# Substitutions in a helical minibinder against chalcone isomerase

The starting design was a 67-residue minibinder modelled against chalcone isomerase from Gigasporaceae. Its second helix lay across the target and supplied most of the interface, supported by the first helix and the N-terminal loop.

Target sequence: MTLKAIATFAGIIEPESKIPIPTYISLYDGTKAKLVGLGIRTVSFLKMKVYVIAMYIGENDIEILKKWKGYDKAKFLSSTDESVTSDLLDQPVDLAIRIEPVRNTNGQHLRDGFVRALTNRMQNGHLNDDDAEDVLEALKEFKAQFPKSLVKTGTAMILTKQRDGYLRIEYEGAYIGAVKNKWLTKNLFMGYLAADNPISEKAKISIAEGFDKILNISNTV

Starting binder sequence: GFEEKTAEEKKVIIRKAIREAKREVREAAKRDGSINEQNALNELFDLQRALEDVAYEEEDERRRAAQ

Co-folded model of the target and the binder:
């Protein structure tokens, strides 16, 4: 038994699902990433719980965001202005989202949820006509990489916006794919950081607070 | 609450919500407002996935119990 198995109890409990979320993760390439924030995704007026989303930043990339100096919590949380969230996602840093379902589910259902979010952003004018062919091909690649089988509660999918702006996908420590398209990668993450109707309001607020704590330590000087 | 209900109870609730969501999609389509229709379609989509997830988990549990 390794210390990593013991370290899982050092995480933060998501209060609605009771799922323990690690404060650090190791990405497929060996990068250690620090928890920024987390929240439950619910759907419908029924508030049906679907999964816990947690966002992580590469530990060695925190200084890049500090040097950027563009973070402002109030602007990050704006309900109408995505400029701060968009600029953050343009920084050459590794950001990962960790998705752990609250019940056993089909990997195709997770895939379809991401595809719907991306399609909504296309329909809402976030995709230029000049980029459309490349993005549609990238969407086809993205869809092909999801497991077709059971995704168990207690297991996690990790989607990483790499510093080059491309997407890496992992499941339970195994690399399962990559998508080399900056629009798709950025807009997948913008689904969680969107000004209007983010995928999880609780996650967006938690992520904003987490970045505030991580990036504004110098403000206490 | 909802999460403590049986799979059968959950499915009944979700199916009712799907019927209501389908009606809302039809009503939104009559109005010339693409954002209202998109929101209604997203609600329907989420409910349909939720129904499939409840059914999938129930079937998987039965399969394991039969071994």
């Amino acid at each position: 038994m390794t210390l990593k198995a013991i370290a899982t109890f050092a995480g933060i409990i998501e209060p609605e699902s009771k799922i323990p979320i690690p404060t650090y993760i190791s990405l497929y390439d060996g990068t250690k990433a620090k928890l920024v924030g987390l929240g439950i995704r619910t759907v419908s007026f029924l508030k049906m719980k679907v999964y816990v989303i947690a966002m992580y930043i590469g530990e060695n990339d925190i200084e890049i965001l500090k040097k950027w100096k563009g973070y402002d919590k109030a602007k990050f949380l704006s309900s109408t202005d995505e400029s701060v969230t968009s600029d953050l996602l343009d920084q050459p840093v590794d950001l990962a989202i960790r998705i752990e379902p609250v019940r056993n589910t089909n990997g195709q259902h997770l895939r379809d949820g991401f595809v719907r979010a991306l399609t909504n952003r296309m329909q809402n004018g976030h995709l230029n006509d000049d980029d459309a062919e490349d993005v549609l091909e990238a969407l086809k690649e993205f869809k092909a990489q999801f497991p077709k089988s059971l995704v168990k509660t207690g297991t996690a999918m990790i989607l990483t916006k790499q510093r080059d702006g491309y997407l890496r996908i992992e499941y339970e420590g195994a690399y399962i794919g990559a998508v080399k398209n900056k629009w798709l990668t950025k807009n997948l993450f913008m689904g969680y950081l969107a000004a209007d109707n983010p995928i999880s309001e609780k996650a967006k607020i938690s992520i904003a607070e987490g970045f505030d704590k991580i990036l504004n330590i110098s403000n206490t000087v | 609450g909802f999460e403590e209900k049986t799979a059968e109870e959950k499915k009944v609730i979700i199916r009712k919500a799907i019927r209501e969501a389908k009606r809302e999609v039809r009503e939104a389509a009559k109005r010339d407002g693409s954002i209202n229709e998109q929101n209604a379609l997203n609600e329907l989509f989420d409910l349909q996935r939720a129904l499939e997830d409840v059914a999938y988990e129930e079937e998987d549990e039965r399969r394991r119990a039969a071994q």

The second helix faced a polar, largely basic surface containing target R41, R103, H109 and R116, beside a hydrophobic patch formed by target V43, F45, L46 and M48. Below, residues belong to the binder unless marked as the target's, and the template is the best design at the time of each trial. All structures and outcomes were computed predictions, and none was checked by experiment.

## Trial 1

L41→I altered a second-helix leucine that only grazed target R116. The substitution was predicted to be tolerated, with no gain, and was not kept. Isoleucine made the same marginal contact, suggesting that the difference in branching mattered little here.

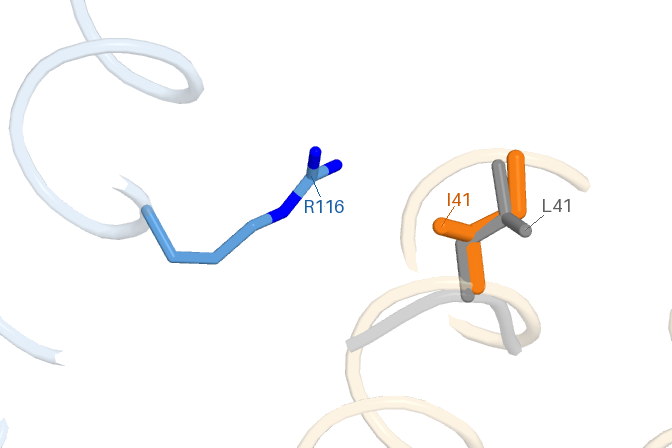
L41→I beside target R116, with the old side chain in gray, the new one in orange and the target in blue. The close-ups each come from a single predicted structure, whose polar contacts are dashed; only those that persist from model to model count as bonds in the text.

## Trial 2

E3→A + I13→V + E43→A + E52→D shortened four side chains. E3 had bonded to target K49 and R103, I13 touched target L46, E43 hydrogen-bonded to target S44 and F45, and E52 to target H109. By the model, the variant was far less likely to bind. No reliable pose emerged, perhaps because several polar contacts were disturbed together.

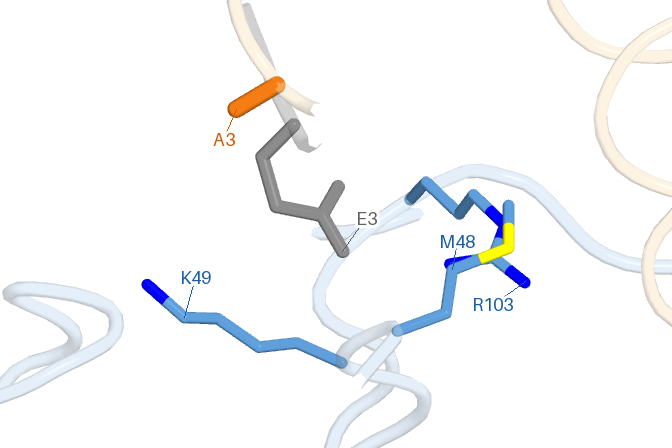
E3→A with target M48, K49 and R103.

## Trial 3

D46→L replaced a second-helix aspartate that formed a salt bridge with target R41 and rested against target V43. This was predicted to be damaging, and the binder could not be placed confidently. Leucine is similarly branched but uncharged, so the carboxylate was probably what mattered.

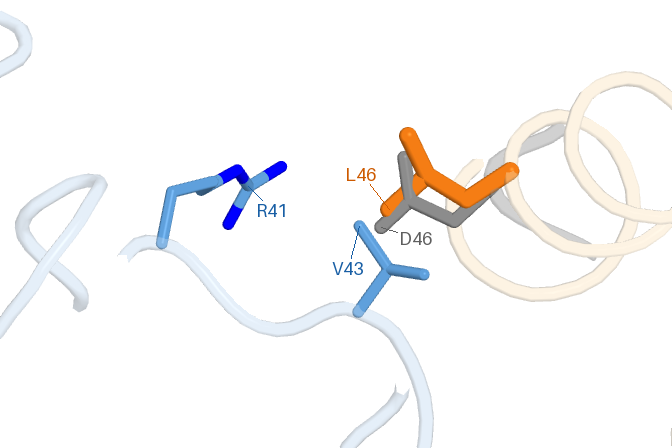
D46→L with target R41 and V43.

## Trial 4

Q38→Y + E43→Y + Y56→H spanned the second helix. Q38 had contacted target N120, Q123 and N124, E43 target S44 and F45, and Y56 target N104 to N106 and L150. Binding became less likely, by the model. The pose was uncertain, though the bulky tyrosines may have fitted poorly where flexible side chains had made hydrogen bonds.

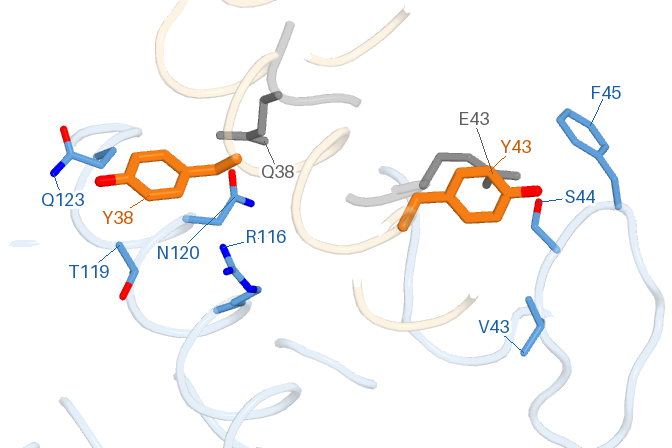
Q38→Y + E43→Y with target V43, S44, F45, N120 and Q123.

## Trial 5

In F2→W + F45→W + D53→N, F2 had touched target M48, F45 lay against target D112, G113 and R116, and D53 hydrogen-bonded to target T105 and H109. The set was predicted to be severely damaging. It gave no dependable pose, which either the larger rings or the lost charge could explain.

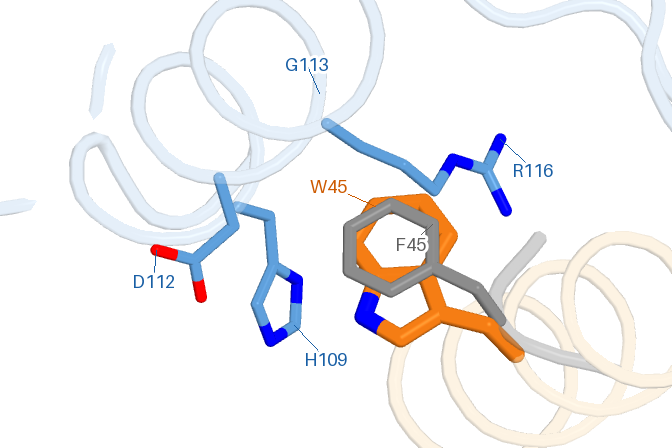
Binder F45→W with target H109, D112, G113 and R116.

## Trial 6

R49→D reversed the charge of a second-helix residue lying against target H109. The substitution was predicted to be advantageous and entered the template. D49 kept that contact and formed a salt bridge with target R116, as D46 now did too, while Q38 and N42 lost hydrogen bonds. Removing a positive charge near target R116 probably helped, even though D49 sat close to the acidic target D112.

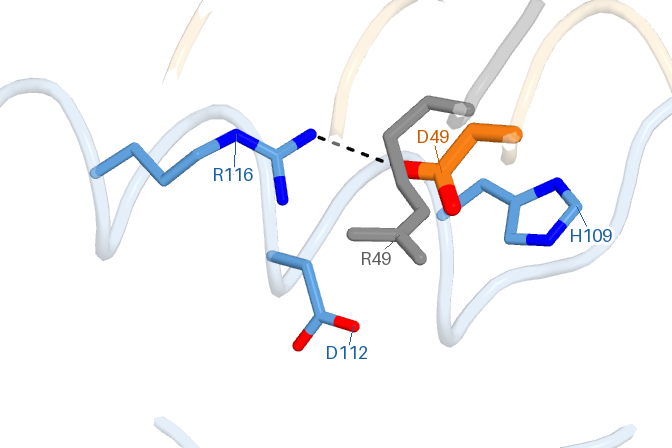
R49→D with target H109, D112 and R116.

## Trial 7

E57→D shortened an acid, late in the second helix, that scarcely reached target R103. The variant was about as likely to bind, by the model, and the template stood. D57 hydrogen-bonded to the backbone of target N104, without evident benefit.

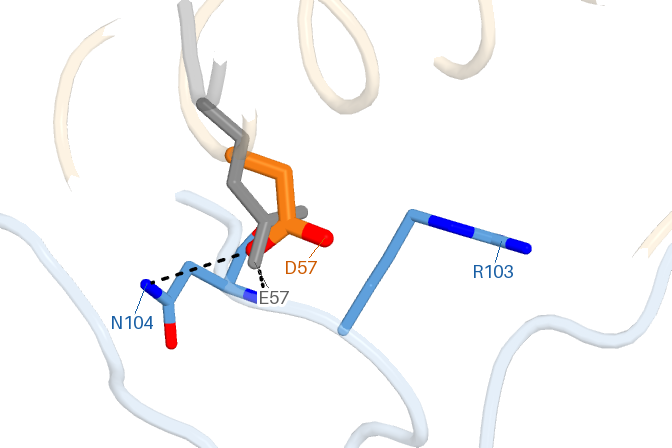
E57→D with target R103 and N104.

## Trial 8

I35→Y + D49→L + D53→H + E57→I changed a loop residue and three acids. I35 and E57 had brushed target N124 and R103 respectively, D49 paired with target R116, and D53 bonded to target T105 and H109. The predicted damage was large, and no pose was well defined. Stripping negative charge from a helix facing arginines was a plausible cause.

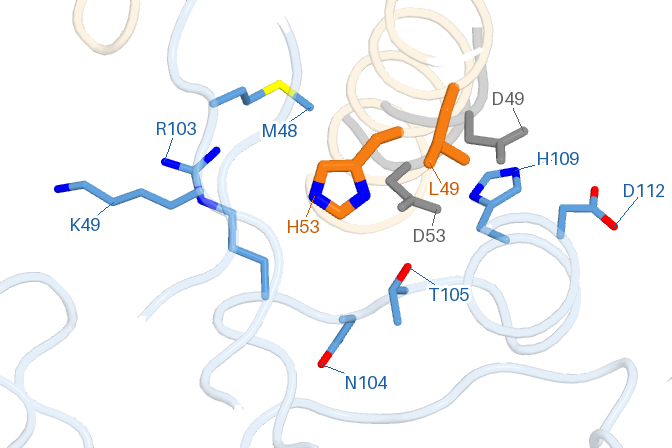
D53→H + D49→L with target R103, T105, H109 and D112.

## Trial 9

E3→K + L47→I + D49→Q + E57→M came next. E3 and D49 had formed salt bridges with target R103 and R116 respectively, L47 touched target S44, and E57 grazed target R103. The model made binding much less likely and found no settled placement. Lost charge complementarity may again have contributed.

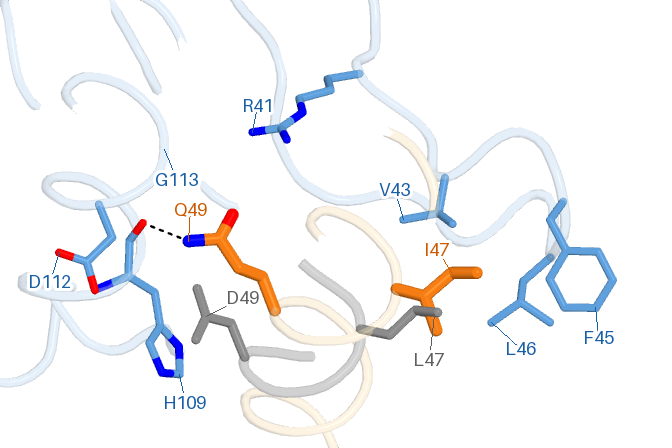
D49→Q + L47→I with target V43, F45, L46, H109 and D112.

## Trial 10

Before N42→T + F45→L + E52→A + D53→R, N42 and F45 leaned on target R116, while both acids hydrogen-bonded to target H109. The combination was predicted to be strongly damaging. Its pose was unresolved, but R53 may have been repelled by nearby target R103.

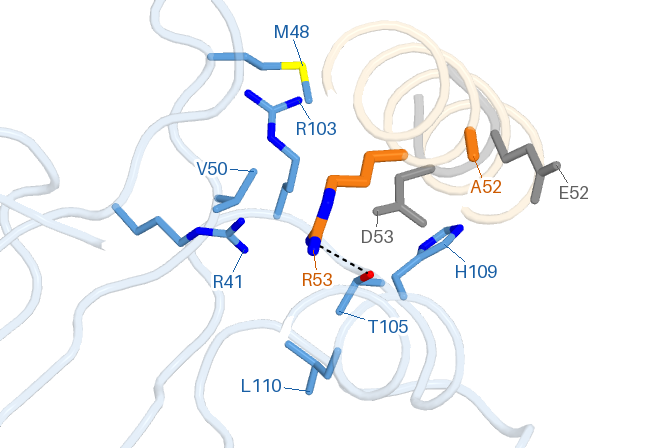
D53→R + E52→A with target R41, R103, T105 and H109.

## Trial 11

F45→S + V54→I + E57→D replaced a ring resting on target R116 and two residues that skimmed target M48 and R103, respectively. This variant was more likely to bind, by the model, and became the template. S45 still touched target R116, I54 met target R103, and D57 hydrogen-bonded to target N104. D53 also gained a bond to the backbone of target N106. Since E57→D alone had been neutral, the gain probably required at least one of its companions.

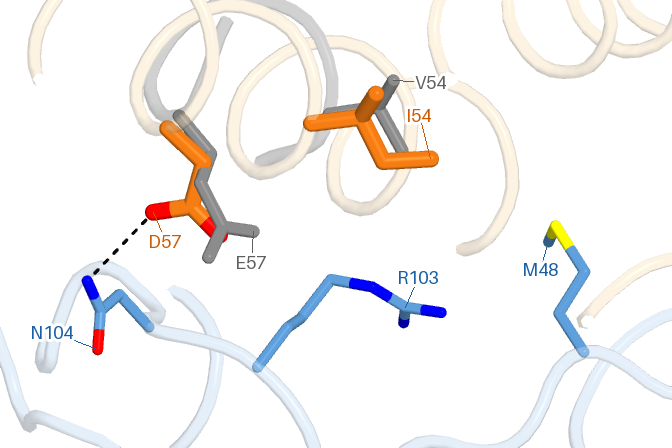
E57→D + V54→I with target M48, R103 and N104.

## Trial 12

F2→L + I13→V + E43→D + L47→F faced the hydrophobic patch, where F2 and L47 had touched target M48, I13 target L46, and E43 target S44 and F45. The set was predicted to be damaging. L2 kept its contact and F47 spread over target V43, S44 and M48, but V13 lost steady contact and D43 lacked the glutamate's hydrogen bonds. The shorter side chains may have cost more than the ring added.

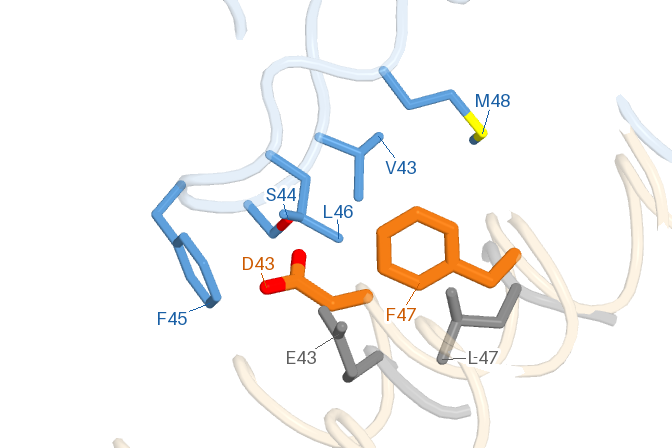
L47→F + E43→D with target V43, S44, F45, L46 and M48.

## Trial 13

E43→L + D53→E + I54→F + D57→F altered the hydrogen-bond partners of target S44 (E43), target T105 and H109 (D53) and target N104 (D57), along with I54 beside target R103. By the model, binding was far less likely. The binder adopted a different pose, with E53 bridging to target R103 and both new rings on target M48. These contacts apparently did not compensate for the original polar network.

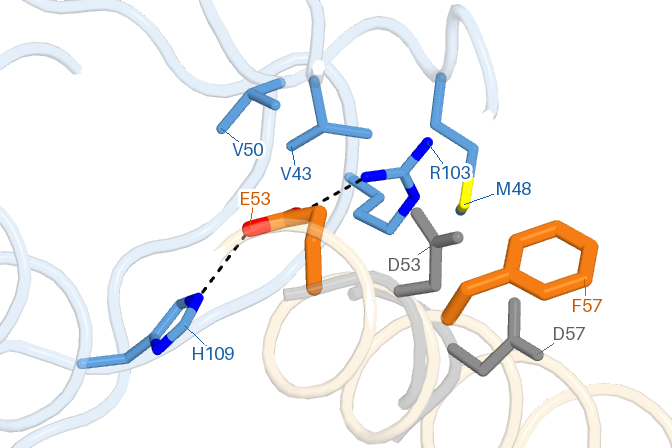
D53→E + D57→F with target V43, M48, V50, R103 and H109, the old binder superimposed on the new pose.

## Trial 14

In K10→L + E43→D + A50→V + D53→F, K10 had sat near the like-charged target R103 and A50 against target M48, while E43 and D53 bonded around target S44 and T105 respectively. The substitutions were predicted to be highly damaging. No credible pose remained, possibly because phenylalanine could not replace the hydrogen bonds of D53.

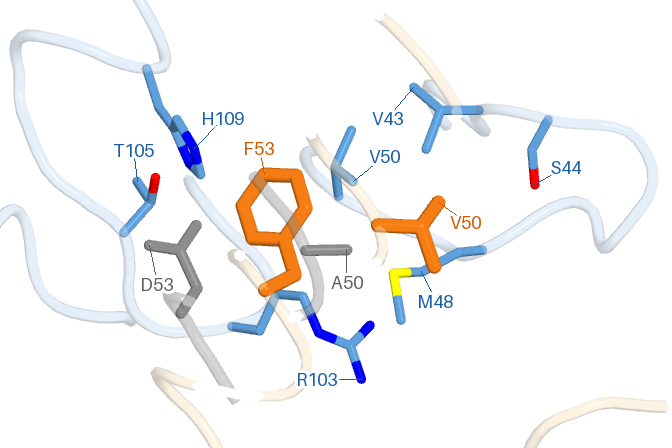
D53→F + A50→V with target V43, M48, R103, T105 and H109.

## Trial 15

E43→D + L47→E + D53→A + Y56→L changed the same two hydrogen-bonding acids, plus L47 on target M48 and Y56 on target L150. The design was much less likely to bind, by the model, and its placement was unclear. Both truncating D53 and putting a charge beside methionine could have contributed.

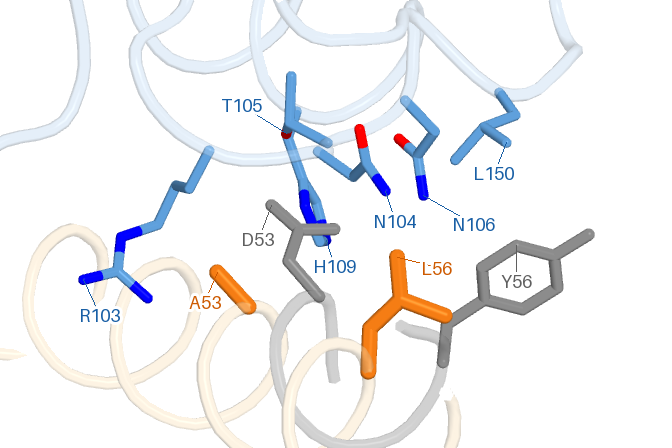
D53→A + Y56→L with target T105, N106, H109 and L150.

## Trial 16

D49→H replaced the aspartate that touched target H109 and paired with target R116. The change was predicted to be advantageous and was carried forward. H49 stayed against target H109 and hydrogen-bonded to target D112, while target R116 bonded to the binder's backbone at N42. The salt bridge thus seemed dispensable, perhaps because histidine, usually uncharged, could use the neighbouring acid without repelling the arginine.

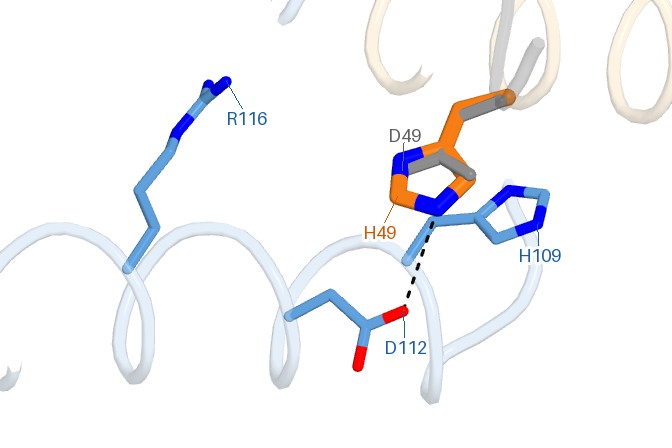
D49→H with target H109, D112 and R116.

## Trial 17

I13→K placed a charge where the first helix met target L46. It was predicted to be tolerated but brought no advantage, leaving the template unchanged. K13 only brushed target L46, suggesting that this contact contributed little.

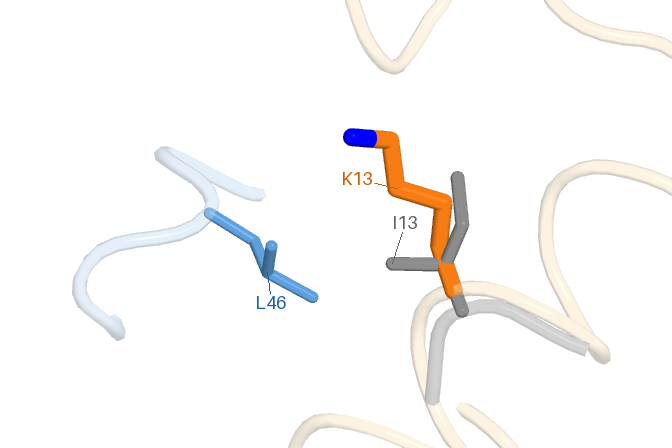
I13→K with target L46.

## Trial 18

A28→R + S45→D + H49→D + E61→K changed three residues without steady target contacts, together with H49, which touched target H109 and D112. The model made this variant more likely to bind, and it became the template. The pose shifted: D45 met target R116, D49 formed a salt bridge with it, D46 paired with target R41, and N39 bonded to target N120. F2 and E3 left target M48 and K49, while R28 and K61 made no steady contact. Clustering acids around target R116 may explain the gain, although no substitution was isolated.

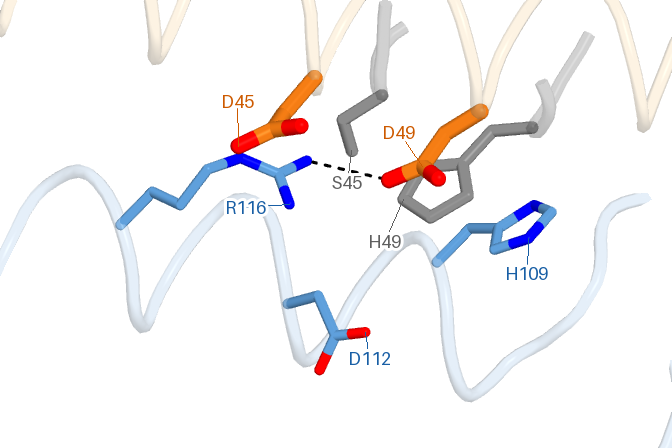
H49→D + S45→D with target H109, D112 and R116.

## The final design and the target's preferences

Trial 18 gave the best design overall, which had a confidently modelled interface and was predicted to be far more likely to bind than the start. It carried A28→R + F45→D + R49→D + V54→I + E57→D + E61→K.

Final binder sequence: GFEEKTAEEKKVIIRKAIREAKREVRERAKRDGSINEQNALNELDDLQDALEDIAYDEEDKRRRAAQ

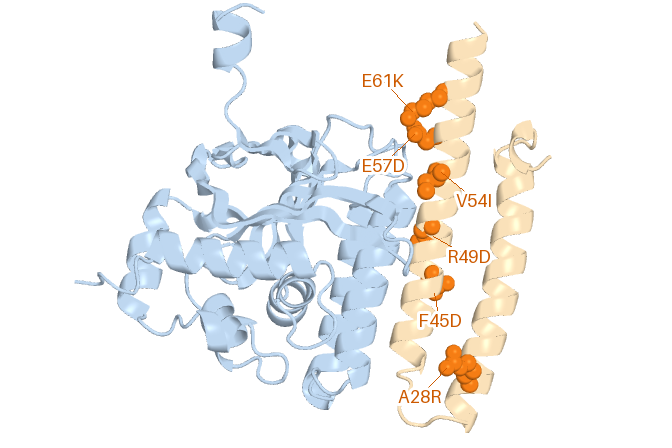
The final complex, with the target in pale blue, the binder in pale orange and side chains that differ from the start as orange spheres.

The predictions favored an acidic face on the second helix, with D46 between target R41 and R116, D45 and D49 beside target R116, and D53 at target T105, N106 and H109. At position 49, aspartate outperformed arginine and histidine outperformed aspartate as single substitutions, although the best combination used aspartate. Alongside these acids, the aliphatic L47, L51 and I54 covered target M48, I54 and D57 met target R103, and the polar N39 and N42 engaged target N120 and R116.

The predictions argued against leucine at position 46, arginine at position 49 and removing several acids at once. Every variant that altered D53 or E43 also fared worse, though always with other substitutions present, and E43 was absent from the final interface. The favored binder kept short acids against the target's arginines and H109, with hydrophobic side chains facing target M48.